# Fitting a minibinder to acyl carrier protein

The surface of acyl carrier protein covered by this binder is mostly helical. It combines small polar side chains and acidic groups with the nonpolar surfaces of a valine, a proline and a tyrosine ring. The binder was a 91-residue minibinder, and each variant was compared with its parent, the best design up to that point. All structures and binding effects described here were computed, and none was measured.

Target sequence: MEFQTSQLNEMSTISGNNNGNGNGYAPKQPAKAKEIKAWLVSYLAELLEIESDEIDVTIPFDRYGLDSSAAVGLTGDLEDWLGSDLDPTLMYDYPTIEALANHVAS

Starting binder sequence: SPEITRRQKEAEAELEKLKTMVANLKNASDVPETIARLNAVEAALNEIDRQIKKEGPAAEAIFEPQLLELKKTLLTLFYEVAKKAKALANQ

Here is the predicted structure of the unmutated complex.
Amino acid sequence: MEFQTSQLNEMSTISGNNNGNGNGYAPKQPAKAKEIKAWLVSYLAELLEIESDEIDVTIPFDRYGLDSSAAVGLTGDLEDWLGSDLDPTLMYDYPTIEALANHVAS
Amino acid sequence: SPEITRRQKEAEAELEKLKTMVANLKNASDVPETIARLNAVEAALNEIDRQIKKEGPAAEAIFEPQLLELKKTLLTLFYEVAKKAKALANQ
Repeated sequence: MEFQTSQLNEMSTISGNNNGNGNGYAPKQPAKAKEIKAWLVSYLAELLEIESDEIDVTIPFDRYGLDSSAAVGLTGDLEDWLGSDLDPTLMYDYPTIEALANHVAS
Repeated sequence: SPEITRRQKEAEAELEKLKTMVANLKNASDVPETIARLNAVEAALNEIDRQIKKEGPAAEAIFEPQLLELKKTLLTLFYEVAKKAKALANQ
């Protein structure tokens, strides 16, 4: 009857509380930028084997320990999803999920 | 620092050779060697980065711009090899 609440998900619940206050009409970012940000969060979470809500879109990729091989893989997979070619060096010029997503959407 | 300058020059020279090697990449059997040499350059650039940071902000101002250009070249070559390897595997 009683379920043990996972403490690993407690941070996700706290983030979800922000969703309950009616804040979420259209985000100020373009929908394409929001979609790319979400894709990158999911990609990085899967790569690092952590939960998506543990990903901070403002932390640089190199703080997550991505080497060139991982960066190329990410760029290639993002290209395939978008249907367009991307310059892999954008990850140096826009070194966070937020910066990269905003740039690619523009 | 003369040591950082020398290491950057060595990495630059190796990257120039790798540009030619990648441009001429025709056989899937050459991909592992190409990747191994790219990995060696990445290790060298990471060591240069560590050395620059150890020497402090003055060294960073002098050496980081060229280091960034070398890192971008390296990433571009990794990307080109990955695309060529995929194309060669599909033959």

In the starting model, Glu42 on the binder's second helix hydrogen-bonded to the side chain and backbone of target Ser68. The third helix supplied the rest. Its Leu68, Lys71, Lys72 and Leu75 gathered around target Tyr92, its Phe78 lay against target Ser68, and its Tyr79 reached target Val72, Glu79 and Pro88.

1. For binding to the target, changing Leu75 to His was predicted to be strongly detrimental. The leucine had nestled among target Ser68, Pro88 and Tyr92, and with histidine no reliable binding arrangement emerged. A polar ring probably suited this largely nonpolar spot poorly.

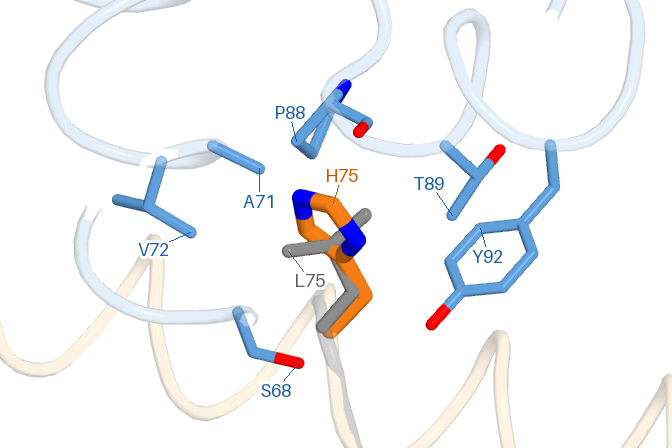
Binder Leu75 to His, with the old side chain in gray, the new one in orange, and target residues including Ser68, Pro88 and Tyr92 in blue. Throughout, dashed lines are the polar contacts of just the one model drawn; the text goes by what most predictions agree on, which may be fewer bonds.

2. When the binder took on Lys71 to Val and Phe78 to Thr, its modelled engagement was severely impaired. The original residues had rested against target Tyr92 and Ser68, respectively, and the variant could not be placed with confidence. Both new side chains are short and beta-branched, which may have cost reach as well as helix stability.

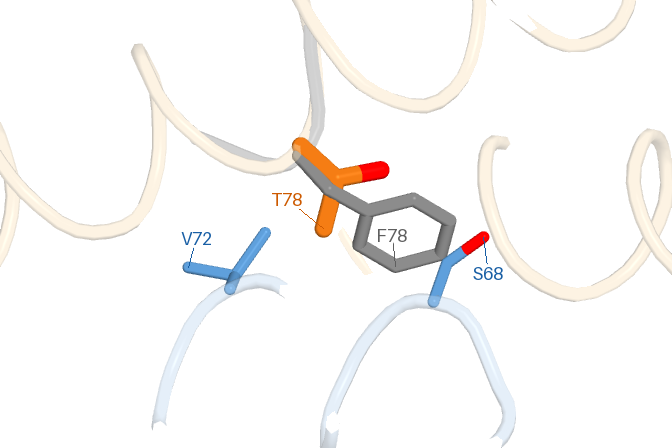
Phe78 to Thr near target Ser68 and Val72, with the variant laid onto the parent's pose.

3. With Lys72 to Ile, Tyr79 to Val and Lys83 to His installed, the design was computed to be a far inferior binder. Its position on the target became uncertain. Binder Lys83 had had no steady partner, but the other replacements removed the groups behind a salt bridge to target Asp93 and a hydrogen bond to target Glu79. Either loss could have mattered.

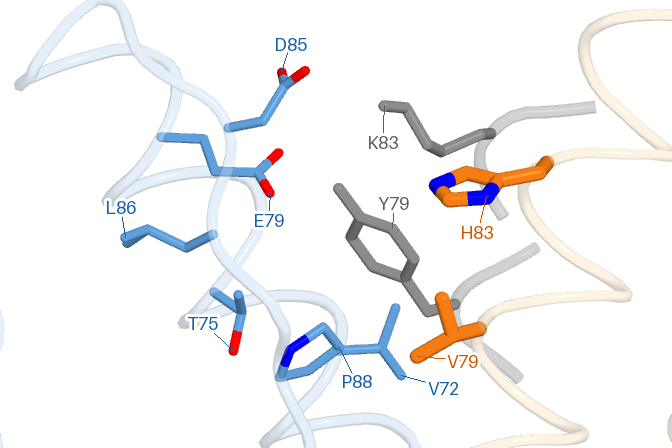
Tyr79 to Val and Lys83 to His, with target Val72, Glu79, Asp85 and Pro88.

4. Changing Glu42 to Gln, Lys72 to Asn and Phe78 to His seemed to leave predicted affinity much lower. In the parent, Glu42 and Phe78 had met target Ser68 while Lys72 paired with target Asp93. No convincing complex was found, and the blame could not be divided among the replacements.

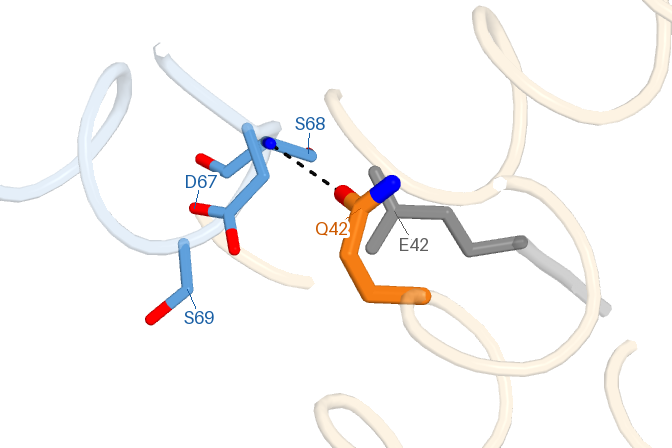
Glu42 to Gln beside target Asp67, Ser68 and Ser69.

5. For predicted binding, Leu75 to Ile was roughly neutral. Isoleucine kept the contacts with target Pro88 and Tyr92 and traded target Ser68 for Thr89. An aliphatic side chain of the same size apparently served about as well, and the parent kept its leucine.

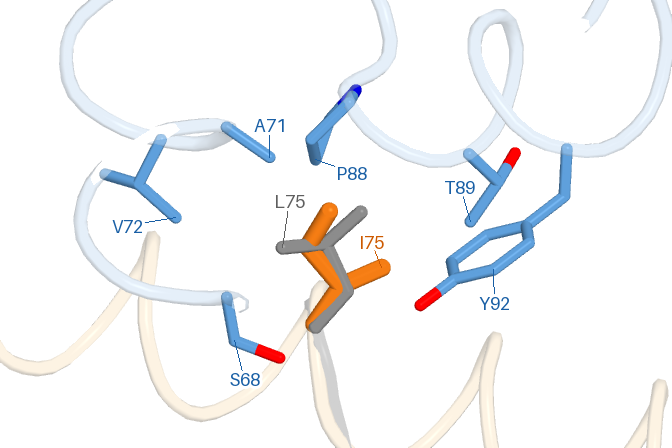
Leu75 to Ile among target Ser68, Pro88, Thr89 and Tyr92, with the parent laid onto the new pose.

6. Once the binder carried Leu75 to Phe, Tyr79 to Arg and Ala82 to Tyr, its expected engagement was greatly weakened. Binder Leu75 and Tyr79 had shared target Pro88, while Ala82 only grazed target Val72. The variant had no dependable placement, perhaps because the added bulk crowded this face of the helix.

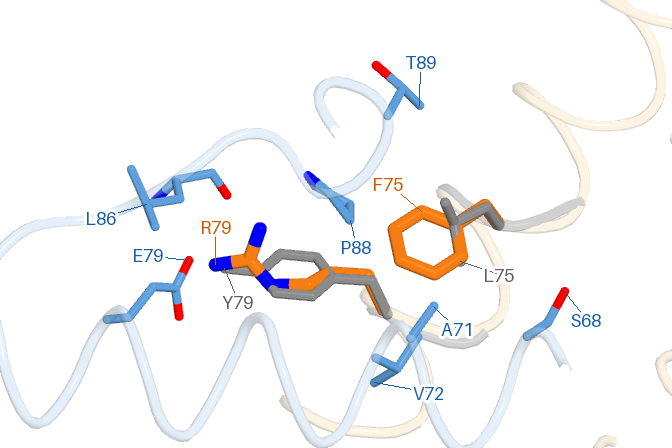
Leu75 to Phe and Tyr79 to Arg, overlaid on the parent's pose near target Val72, Glu79 and Pro88.

7. With Leu75 to Tyr in place, the design proved a much poorer binder in the prediction. Leucine's fit against target Ser68, Pro88 and Tyr92 gave way to an unresolved interface. Taken with histidine and isoleucine, this suggested that the site accommodated compact aliphatic groups better than rings.

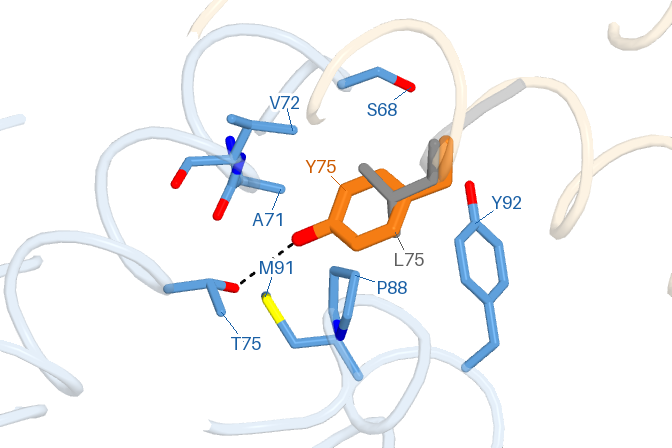
Leu75 to Tyr with target Ser68, Pro88, Met91 and Tyr92.

8. Replacing Glu42 with Ser, Lys72 with Asn and Leu74 with Val left computed affinity far lower. Binder Leu74 had merely brushed target Ser68, whereas Glu42 and Lys72 had made polar links to target Ser68 and Asp93. Shorter, uncharged residues might not span those gaps, though there was no trustworthy complex in which to check.

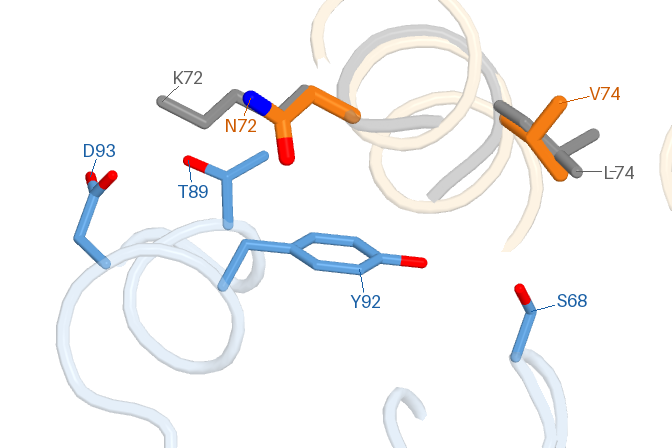
Lys72 to Asn and Leu74 to Val, set on the parent's pose with target Ser68, Thr89, Tyr92 and Asp93.

9. The combination of Glu42 to His, Lys72 to Gln and Tyr79 to His was highly detrimental to modelled binding. It altered the partners of target Ser68, Asp93 and Glu79 at once, and no clear docking arrangement remained. The starting design was still the parent.

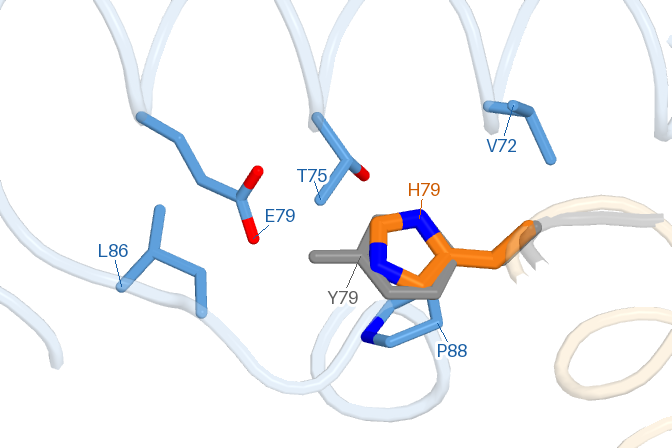
Tyr79 to His, superimposed on the parent's pose near target Val72, Glu79 and Pro88.

10. When the binder took on Phe78 to His and Tyr79 to Phe, its predicted engagement was enhanced. His78 stayed against target Ser68. Phe79 gave up the hydrogen bond to target Glu79, but still touched target Val72, Glu79 and Pro88 and added Thr75 and Gly76. Binder Lys83 also gained a salt bridge to target Glu79. Losing the hydroxyl may have let the ring settle closer to the target helix, although neither replacement was tested alone here. Both were carried forward.

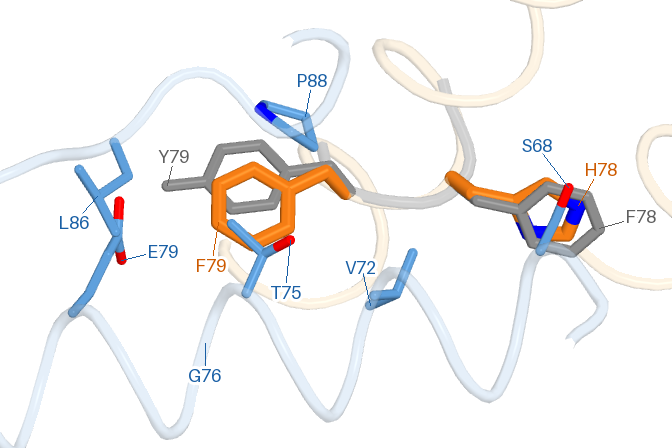
Tyr79 to Phe and Phe78 to His with target Ser68, Val72, Thr75, Gly76 and Glu79.

11. With Glu42 to Asn, Lys71 to Trp and Lys72 to Arg installed, the variant was expected to be a far weaker binder. The parent's residues had engaged target Ser68, Thr89, Tyr92 and Asp93, but their successors could not be located reliably. Keeping a positive charge at binder position 72 was not enough in this company.

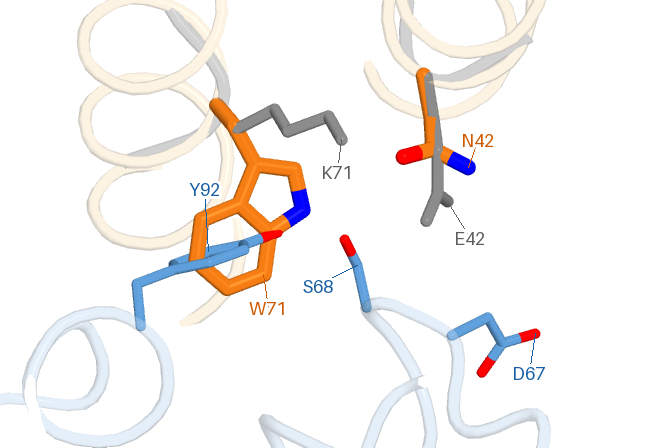
Glu42 to Asn and Lys71 to Trp, laid onto the parent's pose beside target Asp67, Ser68 and Tyr92.

12. Changing His78 to Trp and Phe79 to Tyr appeared to leave modelled affinity much lower. Tryptophan touched target Ser69 as well as Ser68. Tyrosine regained its hydrogen bond to target Glu79 but lost target Thr75 and Gly76, and the salt bridge from binder Lys83 disappeared. That looked like a poor exchange, though the bulky tryptophan may also have contributed.

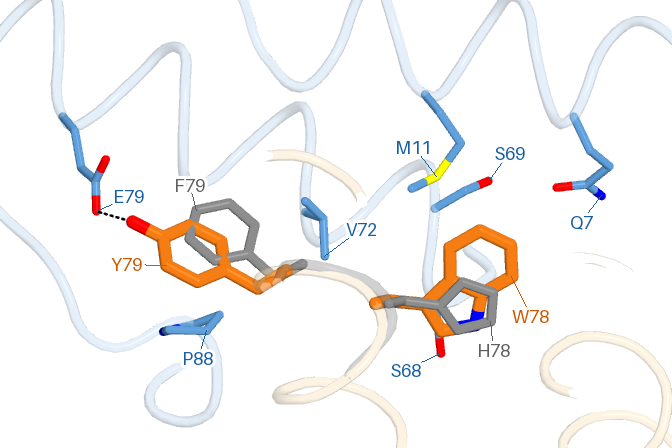
Phe79 to Tyr and His78 to Trp near target Ser68, Ser69, Val72 and Glu79, with the parent laid onto the new pose.

13. For binding to the target, Ala43 to Lys, Glu69 to Gln and Ala82 to Asp were together predicted to be beneficial. Binder positions 43 and 69 made no steady target contact before or after. Asp82 leaned on target Val72, which alanine had only skimmed, and binder His78 gained a hydrogen bond to target Ser68 plus contacts with target Ser69 and Val72. The helix may have seated more closely, but the contacts did not reveal which replacement was responsible. This variant became the parent.

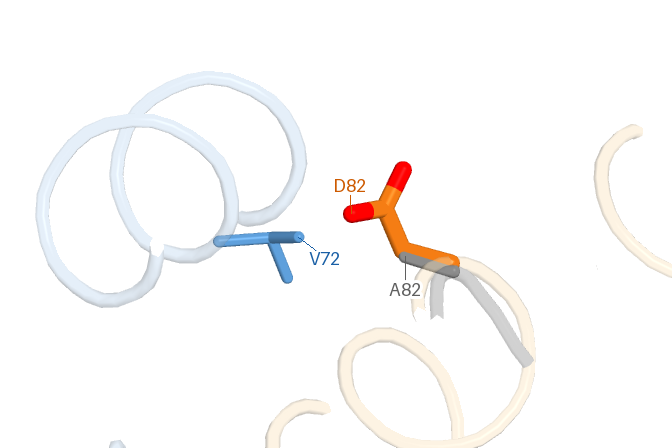
Ala82 to Asp beside target Val72.

14. When the binder took on Leu74 to Gln, its computed engagement improved. Leucine had had no consistent target contact in the parent, whereas glutamine hydrogen-bonded to target Ser68. This lone replacement could be credited with the gain, probably because its amide gave the serine another polar partner. Gln74 was carried forward.

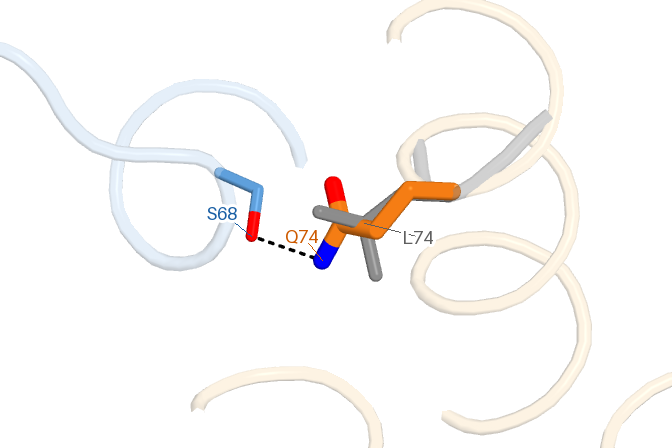
Leu74 to Gln beside target Ser68.

15. With Gln74 to Leu and Phe79 to Tyr installed, the design was predicted to be a far inferior binder. Leu74 lost the hydrogen bond to target Ser68, and Tyr79 bonded to target Glu79 while leaving target Val72 and Gly76. Binder Leu75 also parted from target Ala71, and binder Glu42 came near the like-charged target Asp67. The drop was larger than the earlier gain from glutamine, suggesting that tyrosine carried its own cost.

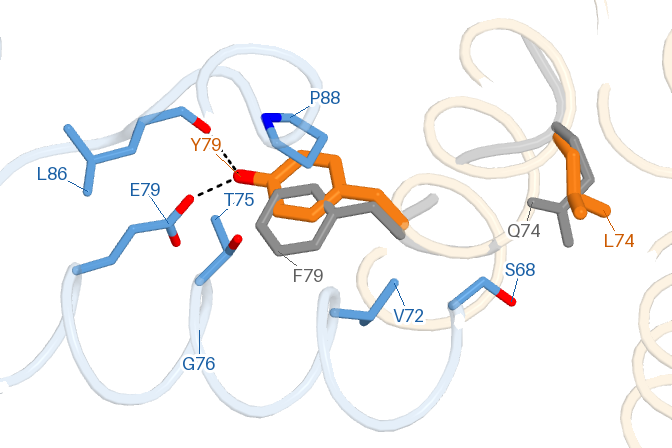
Phe79 to Tyr and Gln74 to Leu with target Ser68, Val72, Gly76 and Glu79.

16. Together, Glu42 to Lys, Lys72 to Ala and Asp82 to Glu left expected affinity far lower. The parent had used these positions to meet target Asp67, Ser68, Val72, Thr89, Tyr92 and Asp93, and the variant yielded no credible complex. Any attraction between the new lysine and target Asp67 apparently failed to offset what was removed.

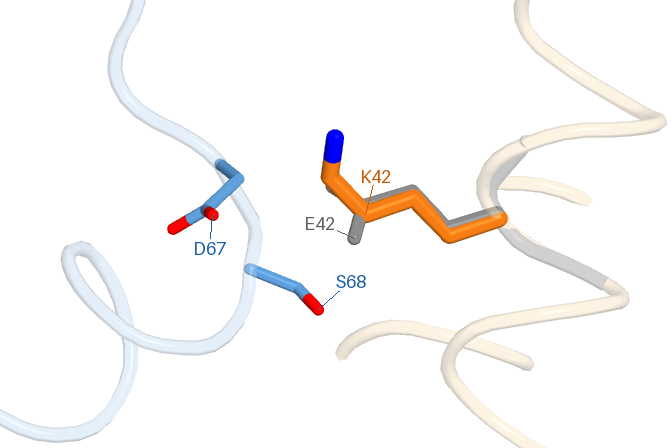
Glu42 to Lys, placed on the parent's pose near target Asp67 and Ser68.

17. For modelled binding, Leu75 to Phe was strongly detrimental. The ring still touched target Ala71, Pro88 and Tyr92, but exchanged target Ser68 for Val72. Binder Gln74 lost its hydrogen bond to that serine, and binder Glu42 lost both its close packing there and its bond to the backbone. The larger side chain seems to have pushed the polar contacts out of alignment.

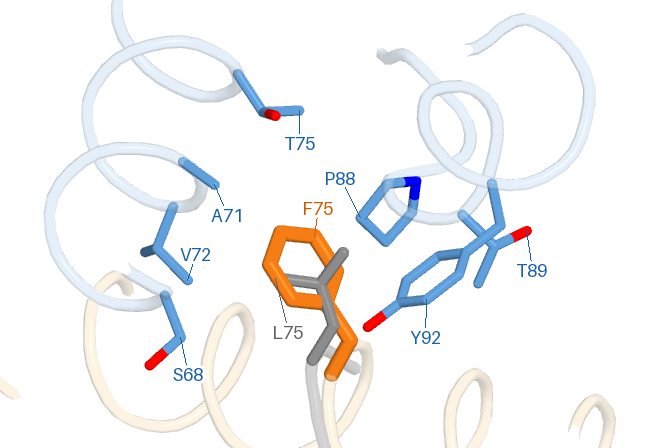
Leu75 to Phe among target Ser68, Ala71, Val72, Pro88 and Tyr92.

18. When the binder took on Phe79 to Ile, its predicted engagement was badly impaired. Isoleucine retained target Val72, Thr75 and Pro88 but not Gly76 or Glu79, and binder Lys83 lost its salt bridge. Hydrophobicity alone was apparently insufficient without the reach of a flat ring.

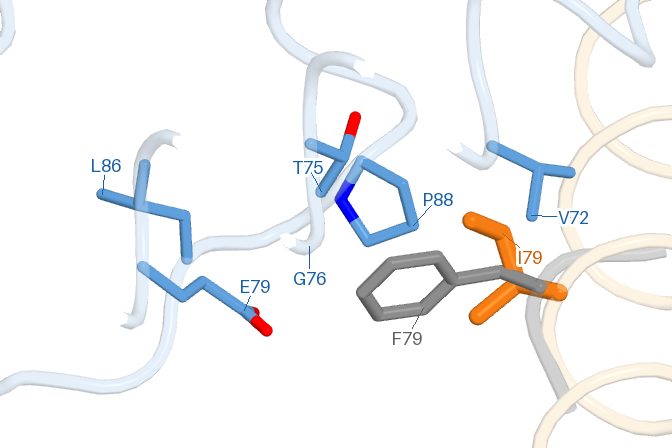
Phe79 to Ile with target Val72, Thr75, Gly76, Glu79 and Pro88.

The best design overall was variant 14, which had a confidently modelled interface and was predicted to bind far better than the start. It carried Ala43 to Lys, Glu69 to Gln, Leu74 to Gln, Phe78 to His, Tyr79 to Phe and Ala82 to Asp.

Final binder sequence: SPEITRRQKEAEAELEKLKTMVANLKNASDVPETIARLNAVEKALNEIDRQIKKEGPAAEAIFEPQLLQLKKTQLTLHFEVDKKAKALANQ

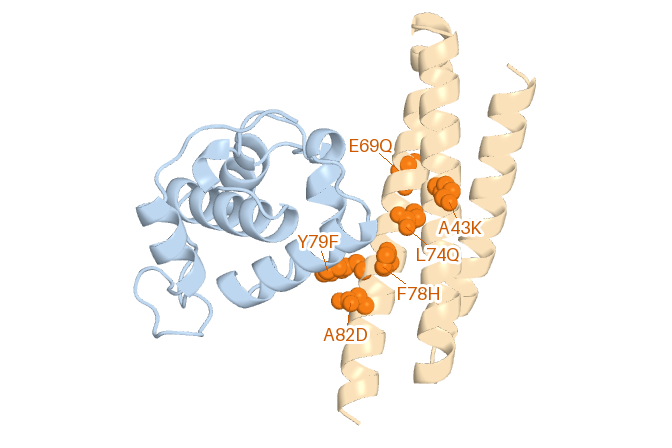
The whole final complex, with the target in pale blue, the binder in pale orange and the side chains that differ from the start as orange spheres.

Against this target, the predictions favor a closely fitted nonpolar center at binder positions 75 and 79. Position 75 suits leucine against target Pro88 and Tyr92, and isoleucine did about as well in the starting design. Position 79 suits phenylalanine, spread across target Val72, Thr75, Gly76 and Pro88, with binder Lys83 pairing with target Glu79.

Around target Ser68, they favor hydrogen-bonding side chains: binder Glu42, Gln74 and His78, with the clearest evidence for Gln74. The favored design also rests Asp82 against target Val72, surrounds target Tyr92 with the binder's Leu68, Lys71 and Lys72, and bridges that last lysine to target Asp93.

The predictions argue against rings at binder position 75, and against isoleucine or, less directly, tyrosine at position 79. They also support keeping binder Glu42 and Lys72. Neither was changed alone, but every variant that altered either lost its well-defined place on the target.